# Nanobody interface review: a pig CARD domain

The target was the CARD domain of a putative inhibitor of apoptosis from Sus scrofa.

Target sequence: EPPNDLSLIRKNRMALFQHLTCVLPILDSLLIARVISEQEHDVIKQKTQTSLQARELIDIILVKGNYAATIFKNSLQEIDPMLYKHLFVQQ

Starting nanobody: QVQLQESGGGLVQPGGSLRLSCAASGSISSANFMGWYRQAPGKQREPVAISLKGGEEVYAEPVKGRFTISRDNAQNKVYLQMNSLKPEDTAVYYCWLFRIRKRDDSWGQGTQVTVSS

In silico complex, binder last:
Amino acid sequence: EPPNDLSLIRKNRMALFQHLTCVLPILDSLLIARVISEQEHDVIKQKTQTSLQARELIDIILVKGNYAATIFKNSLQEIDPMLYKHLFVQQ
Amino acid sequence: QVQLQESGGGLVQPGGSLRLSCAASGSISSANFMGWYRQAPGKQREPVAISLKGGEEVYAEPVKGRFTISRDNAQNKVYLQMNSLKPEDTAVYYCWLFRIRKRDDSWGQGTQVTVSS
């Protein structure tokens, strides 16, 4: 079975923790698409370090499943296309 | 801001089919997400099917295999073909569009779908 978006995010979890810097715009997109709740959005937004925001965001995506993973992937592609390409196309 | 208008809702028996249409007042080719949400009485609005800018489609688990989204960028329309309808599909169905970089989302007024014997 071909890899799905959730498995690709899981595989790249540590790289996402280290390299995902545009967390707040992606977080806003996920809220607007109703992938995450306003409470989940606010909890992540309140963290003081981008790496902690990224960690919590990625872990929420992994819990919510393939639908959330696909929305995240396409949001990343729009907002940080270089990271998207590195993690999802070139690896 | 793009205006959206749904049509095609109605009353249908279990196992039946309906096709929803959403007409946009402007171009939809730049929309990162365009698709359908639904809200049943007393429940939160939830995603049903979303067409992504690159042609990818995403479906909520309860509708996979039964619903099909399609996009007509030339006519600025999106459709939802709903087959094998069940009573739990009863809801108001909303058309939705979102452009990430413009931070611009739009909702239609909704169209009622009722699945009852």

All structures and binding outcomes here were predicted computationally, not measured.

## CDR2 and the end of CDR3

The first round made the swap K53S in CDR2 (numbering is sequential along each chain), where Lys53 had no steady target contact. The predicted effect was negative, and the starting design remained the parent sequence. The variant could not be placed reliably on the target, a result the contacts did not explain.

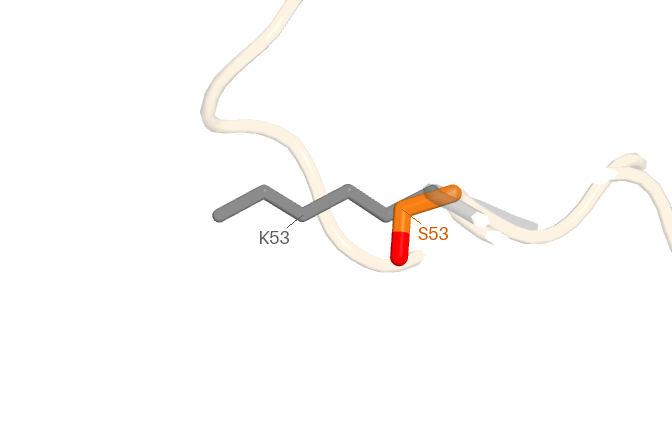
K53S, with the old side chain gray and the new one orange; target residues, blue in close-ups, are too distant to appear. These views use one predicted model apiece and draw its polar contacts as dashes; only those that persist from model to model count as bonds in the text.

Round 2 changed CDR3 with R103L/D105E. Arg103 had formed a salt bridge with target Asp28, and Asp105 had rested against target Ile32. The pair was computed to be favorable and was carried forward. Both new residues touched Ile32, and Glu105 made a salt bridge with target Arg34, which no longer sat close to binder Arg45. The longer acid and the added nonpolar contact may both have helped.

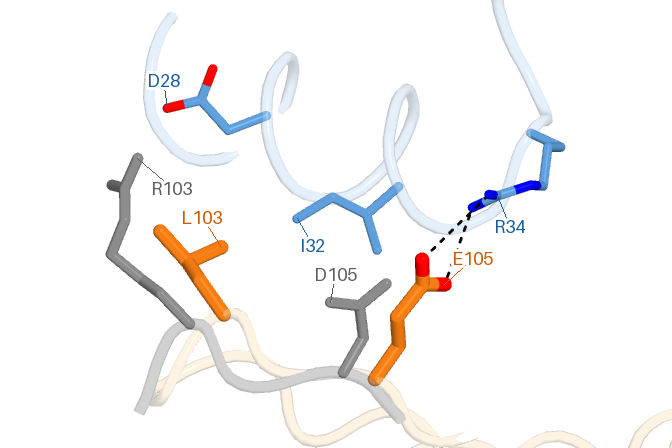
R103L/D105E with target Asp28, Ile32 and Arg34.

In round 3, L52F/G54N replaced two CDR2 residues: Leu52, which lay against target Asn74, and Gly54, which had no lasting contact. This variant was predicted to bind more tightly and became the parent sequence. Phe52 covered target Thr70, Ile71 and Asn74, while Asn54 hydrogen-bonded to Asn74 and Gln77. Broader packing and new polar partners were both plausible contributors.

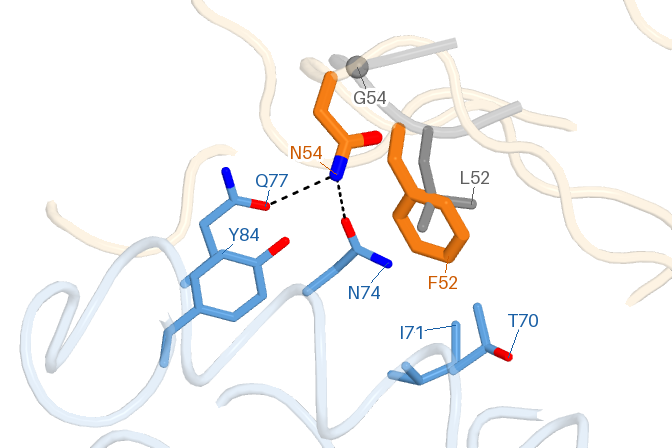
L52F/G54N with target Thr70, Ile71, Asn74 and Gln77.

Round 4 tried F52R, exchanging the ring that covered target Thr70, Ile71 and Asn74. The result was expected to be a far weaker binder and was dropped. No dependable binding arrangement emerged. A flexible, charged side chain probably suited this partly nonpolar patch poorly.

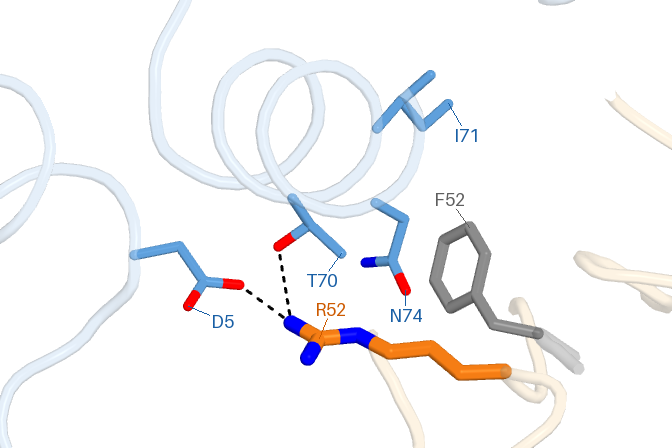
F52R near target Asp5, Thr70, Ile71 and Asn74.

## The packing surface across CDR2 and CDR3

Round 5 combined I50W in CDR2 with F98I in CDR3. Ile50 had only grazed target Tyr67 and Ile71, while Phe98 had pressed against target Ser29 and Ile32. The predicted effect was strongly negative, so neither swap was kept. Trp50 reached target Ala33 and Ile71, and Ile98 touched Ile32 and Ala33, but binder Trp96 lost Ile32 and binder Tyr37 lost its packing against Arg34. Redistributing bulk may have unsettled these neighbors.

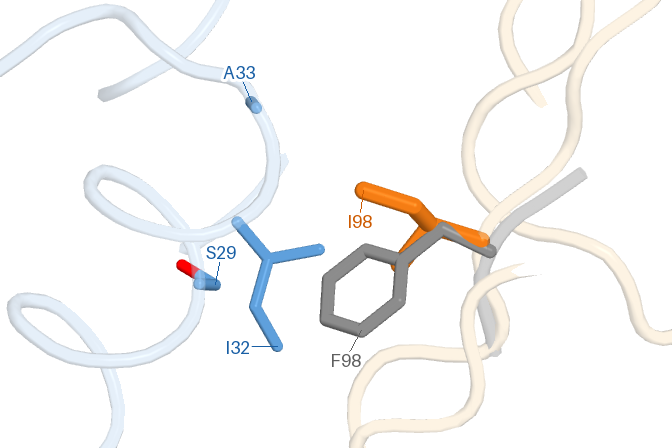
F98I beside target Ser29, Ile32 and Ala33.

F52T/E56W followed in round 6. Phe52 had covered the target's Ile71 patch; Glu56, though near the like-charged target Asp5, had a salt bridge to Lys73 and a hydrogen bond to Asn74. The pair was computed to be highly unfavorable and was discarded. Thr52 touched only Asn74, and Trp56 lay against target Pro3. Reduced packing, lost polar bonds or both could have been responsible.

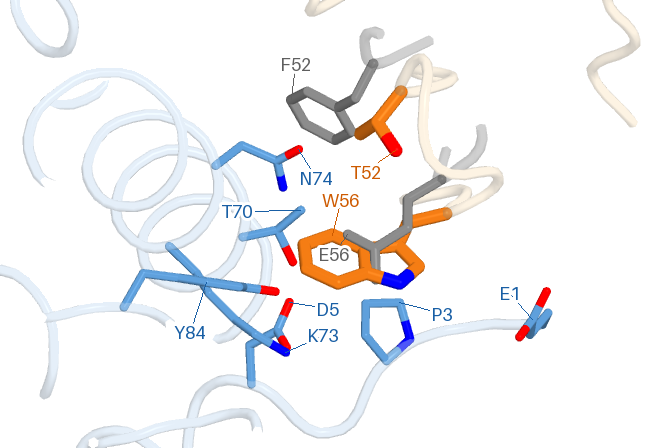
F52T/E56W with target Pro3, Asp5, Thr70, Lys73 and Asn74.

Round 7, E56D/W96R, altered the partner of target Lys73 and Asn74 along with the CDR3 tryptophan that sat on target Ile32 and Ala33. The variant was predicted to bind much more weakly, leaving the parent sequence unchanged. Its placement was uncertain. Aspartate may have been too short to reach, or arginine too polar for that hydrophobic spot.

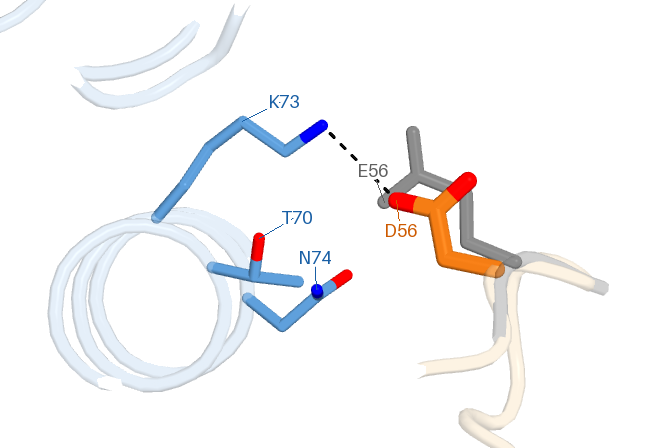
E56D near target Thr70, Lys73 and Asn74.

Round 8 introduced I50L/N54F. Ile50 had brushed target Tyr67 and Ile71, and Asn54 had hydrogen-bonded to target Asn74 and Gln77. A much weaker binder was expected, and the swaps were set aside. Leu50 met Tyr67, Phe54 lay on target Gln77 and Glu78 with a backbone hydrogen bond to Asn74, and binder Lys53 gained a salt bridge to Glu78. These contacts perhaps failed to repay covering polar groups with a nonpolar ring, though I50L could also have been costly.

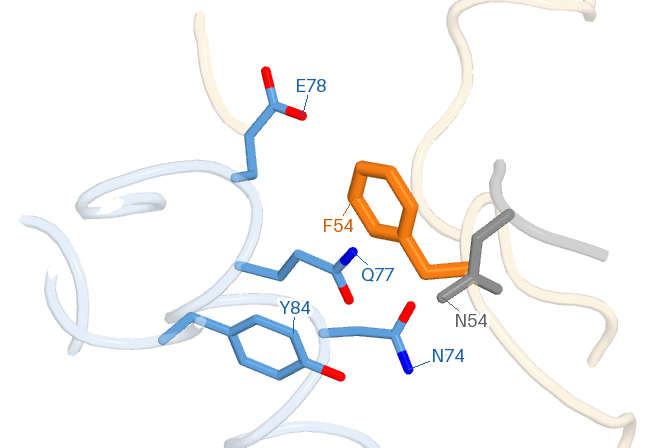
N54F with target Asn74, Gln77, Glu78 and Tyr84.

In round 9, F52W/Y59F changed the ring on target Thr70, Ile71 and Asn74, plus a CDR2 tyrosine that skimmed target Tyr67. The predicted effect was sharply negative, and the parent sequence stood. No reliable complex was obtained. Tryptophan may have been too large at position 52, but its effect was not separated from that of Y59F.

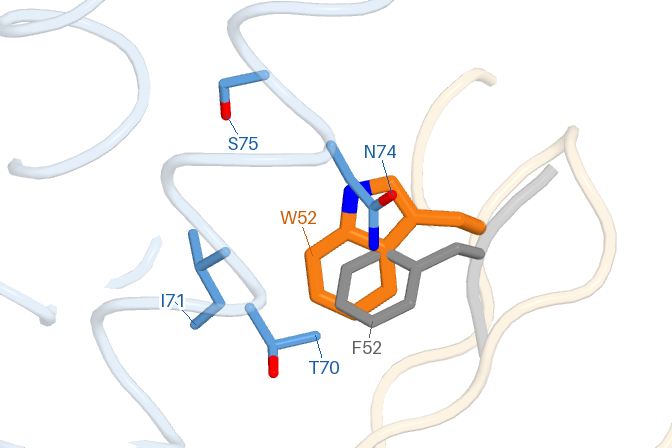
F52W near target Thr70, Ile71, Asn74 and Ser75.

Round 10 made F98D/E105Y in CDR3. Phe98 had contacted target Ser29 and Ile32; Glu105 had touched Ile32 and paired with target Arg34. Computed to be very unfavorable, the combination was not retained. Both new residues still touched Ile32, and Asp98 hydrogen-bonded to Ser29, but the salt bridge vanished and binder Arg45 again approached Arg34. Poorer charge balance and less hydrophobic cover were likely causes.

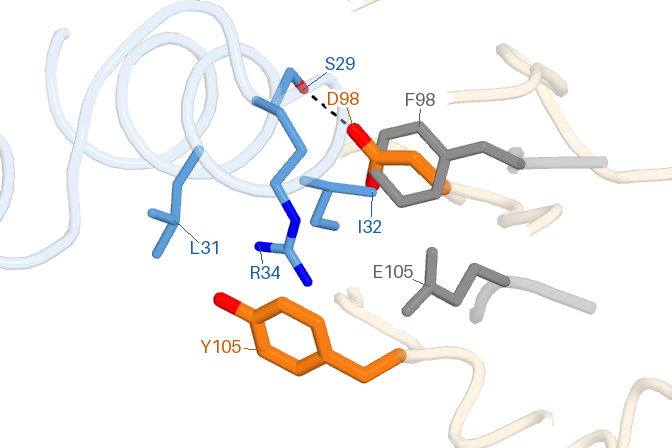
F98D/E105Y with target Ser29, Leu31, Ile32 and Arg34.

F52Q/E56L, in round 11, replaced the ring over target Ile71 and the acid bonded to target Lys73 and Asn74. This design was predicted to bind far more weakly and was dropped. Its position on the target was unresolved. Putting a polar group on the packing site and a nonpolar one beside the lysine plausibly mismatched both.

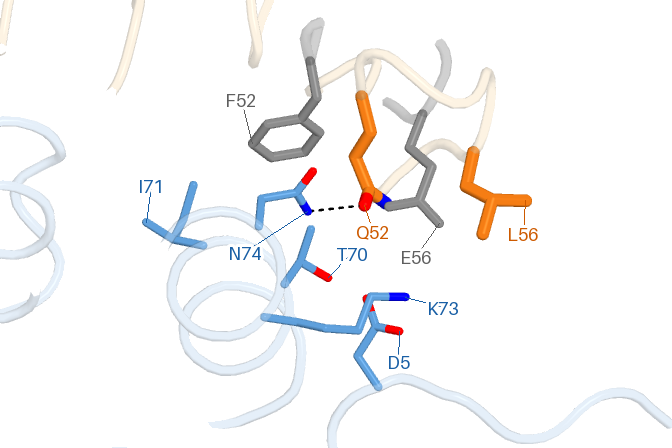
F52Q/E56L near target Asp5, Thr70, Ile71, Lys73 and Asn74.

## CDR1 and the target helix bearing Glu78

Round 12 made the single swap N32S in CDR1, where Asn32 had both packed against and hydrogen-bonded to target Glu78. The predicted effect was positive, and Ser32 joined the parent sequence. Serine kept only the hydrogen bond, and the salt bridge to Glu78 passed from binder Arg101 to binder Lys53. The smaller residue may have made room for that pairing.

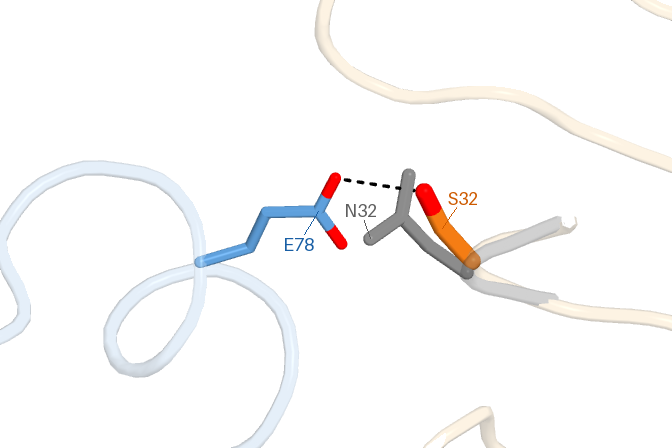
N32S beside target Glu78.

Round 13 tested F33Y/I100F. Phe33 in CDR1 had touched target Ala33 and Ile71, and Ile100 in CDR3 had nestled among target Ser29, Ser75, Glu78 and Ile79. The variant was expected to be a much weaker binder and went no further. Tyr33 traded its packing for hydrogen bonds to Ser75, Phe100 lost Ser75, and binder Arg101 lost its bond to the Glu78 backbone. Burying a hydroxyl or fitting a ring at position 100 may have been costly.

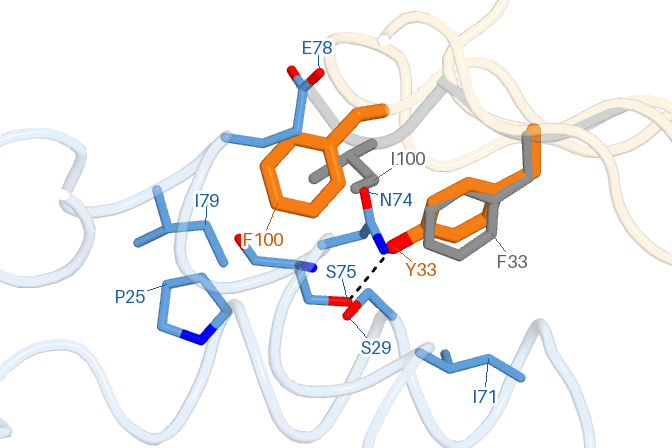
F33Y/I100F with target Ser29, Ile71, Ser75, Glu78 and Ile79.

In round 14, S32Y/Y59F replaced the serine bonded to target Glu78 and the tyrosine at the edge of target Tyr67. The swaps were computed to be unfavorable and were left out. Tyr32 lay on target Asn74 and Glu78 and hydrogen-bonded to Gln77, while Phe59 stayed marginal. The Glu78 salt bridge reverted from binder Lys53 to Arg101, consistent with crowding at position 32, although Y59F could have contributed.

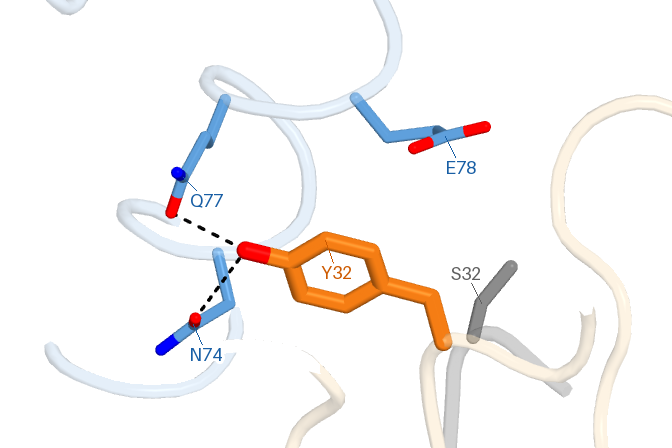
S32Y with target Asn74, Gln77 and Glu78.

Round 15 brought F33W/V58L. Phe33 had rested on target Ala33 and Ile71, and Val58 in CDR2 on target Tyr67 and Thr70. Tighter binding was predicted, making this the parent sequence. Trp33 spanned target Ile71, Asn74 and Ser75, and Leu58 added Ile71 to the valine's contacts. Fuller packing along the helix, from either swap or both, apparently outweighed the loss of binder Ser32's hydrogen bond.

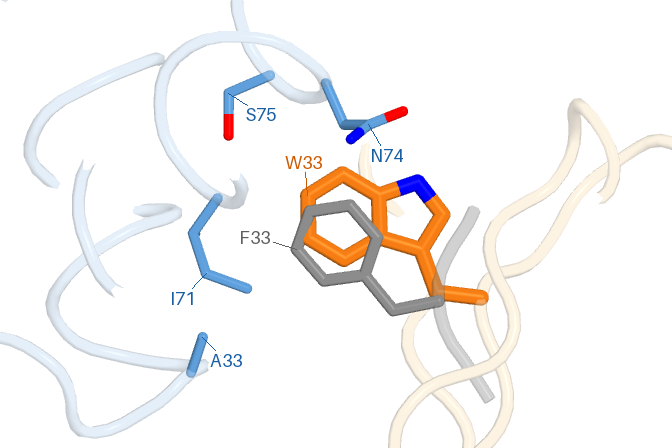
F33W with target Ala33, Ile71, Asn74 and Ser75.

## The middle of CDR3 and the rim of CDR1

Round 16 applied A31S/I100V. Ala31 in CDR1 had no regular partner, whereas Ile100 touched target Ser29, Ser75, Glu78 and Ile79. The predicted effect was roughly neutral, so the parent sequence was retained. Ser31 grazed Glu78, and Val100 kept only Glu78 and Ile79, suggesting that its contacts with the serines mattered little.

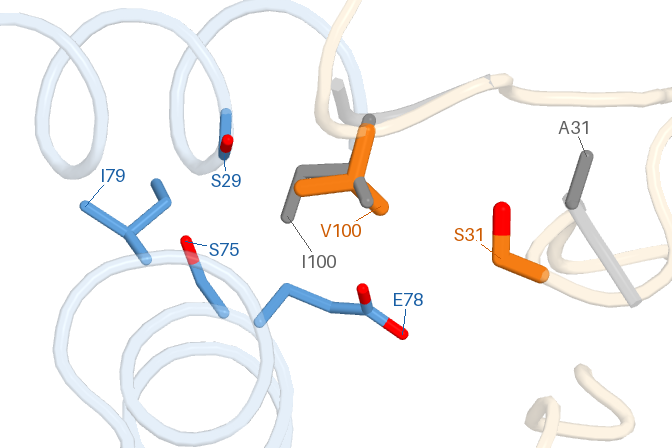
A31S/I100V with target Ser29, Ser75, Glu78 and Ile79.

Round 17, I100V/K102G, shortened the same isoleucine and removed a lysine side chain with no stable target contact. Predicted binding was about the same, and neither swap was adopted. Val100 again held target Glu78 and Ile79, while binder Tyr37 and Trp107 gained packing against target Ala33 and Arg34, respectively. A smaller branched residue again seemed sufficient.

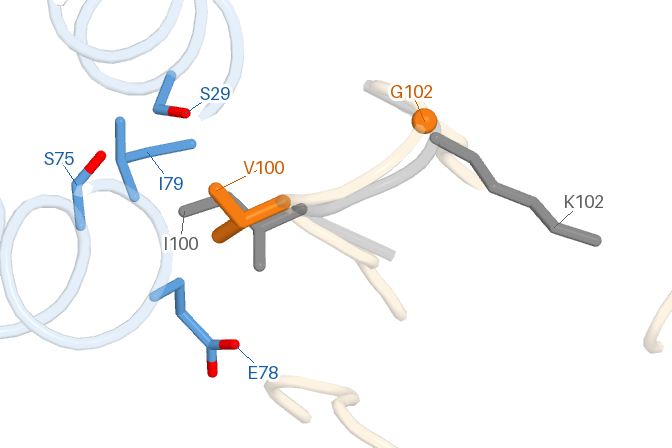
I100V/K102G with target Ser29, Ser75, Glu78 and Ile79.

In round 18, R99N replaced a CDR3 arginine that made no consistent contact. The swap was computed to be essentially neutral and was not carried forward. Binder Leu103 picked up target Ser29, but Asn99 found no partner, probably because this position lay outside the contact surface.

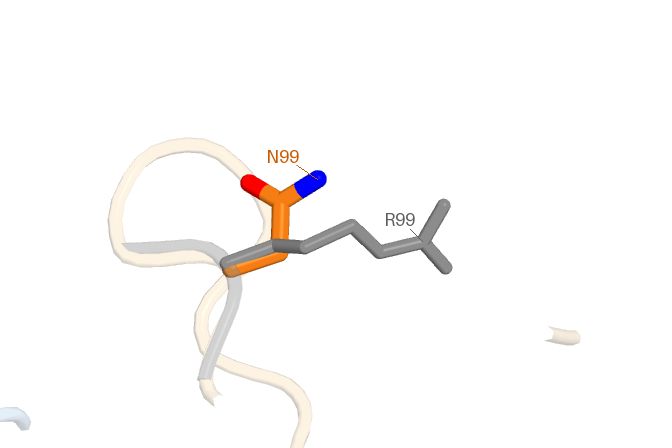
R99N, with no target residue near enough to be drawn.

## The whole interface

The best design was the parent sequence from round 15, carrying N32S/F33W/L52F/G54N/V58L/R103L/D105E. It was predicted to bind far more tightly than the starting nanobody, and its interface was modelled with confidence.

Final sequence: QVQLQESGGGLVQPGGSLRLSCAASGSISSASWMGWYRQAPGKQREPVAISFKNGEELYAEPVKGRFTISRDNAQNKVYLQMNSLKPEDTAVYYCWLFRIRKLDESWGQGTQVTVSS

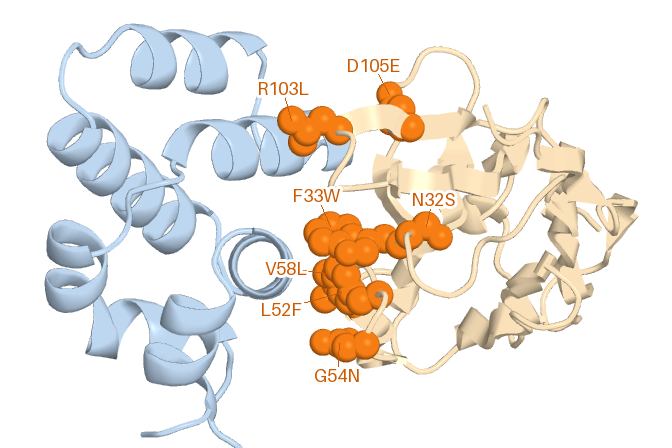
The final complex, with the target pale blue, the binder pale orange and side chains that differ from the start as orange spheres.

The predictions favored hydrophobic cover on two target patches. Around target Ile71, that meant binder Trp33, Phe52 and Leu58, with framework Pro47 on nearby target Tyr67. Around target Ile32 and Ala33, it meant binder Trp96, Phe98 and Leu103, with Tyr37 hydrogen-bonding to the Ala33 backbone. At the margins they favored matched polar partners: binder Asn54 for target Asn74 and Gln77, Glu56 for target Lys73, Glu105 for target Arg34, and Lys53 for target Glu78. A small residue suited binder position 32, and either isoleucine or valine suited position 100.

The predictions disfavored every variant that replaced binder Phe52, and also the loss of Lys53. Designs that gave up the glutamates at 56 or 105 or the rings at 96 or 98 were also expected to bind more weakly, as were those with tyrosine at 33 or an aromatic residue at 32, 50, 54 or 100. Most of these swaps came in pairs, so apart from F52R and K53S, they marked combinations to avoid without establishing the cost of each substitution.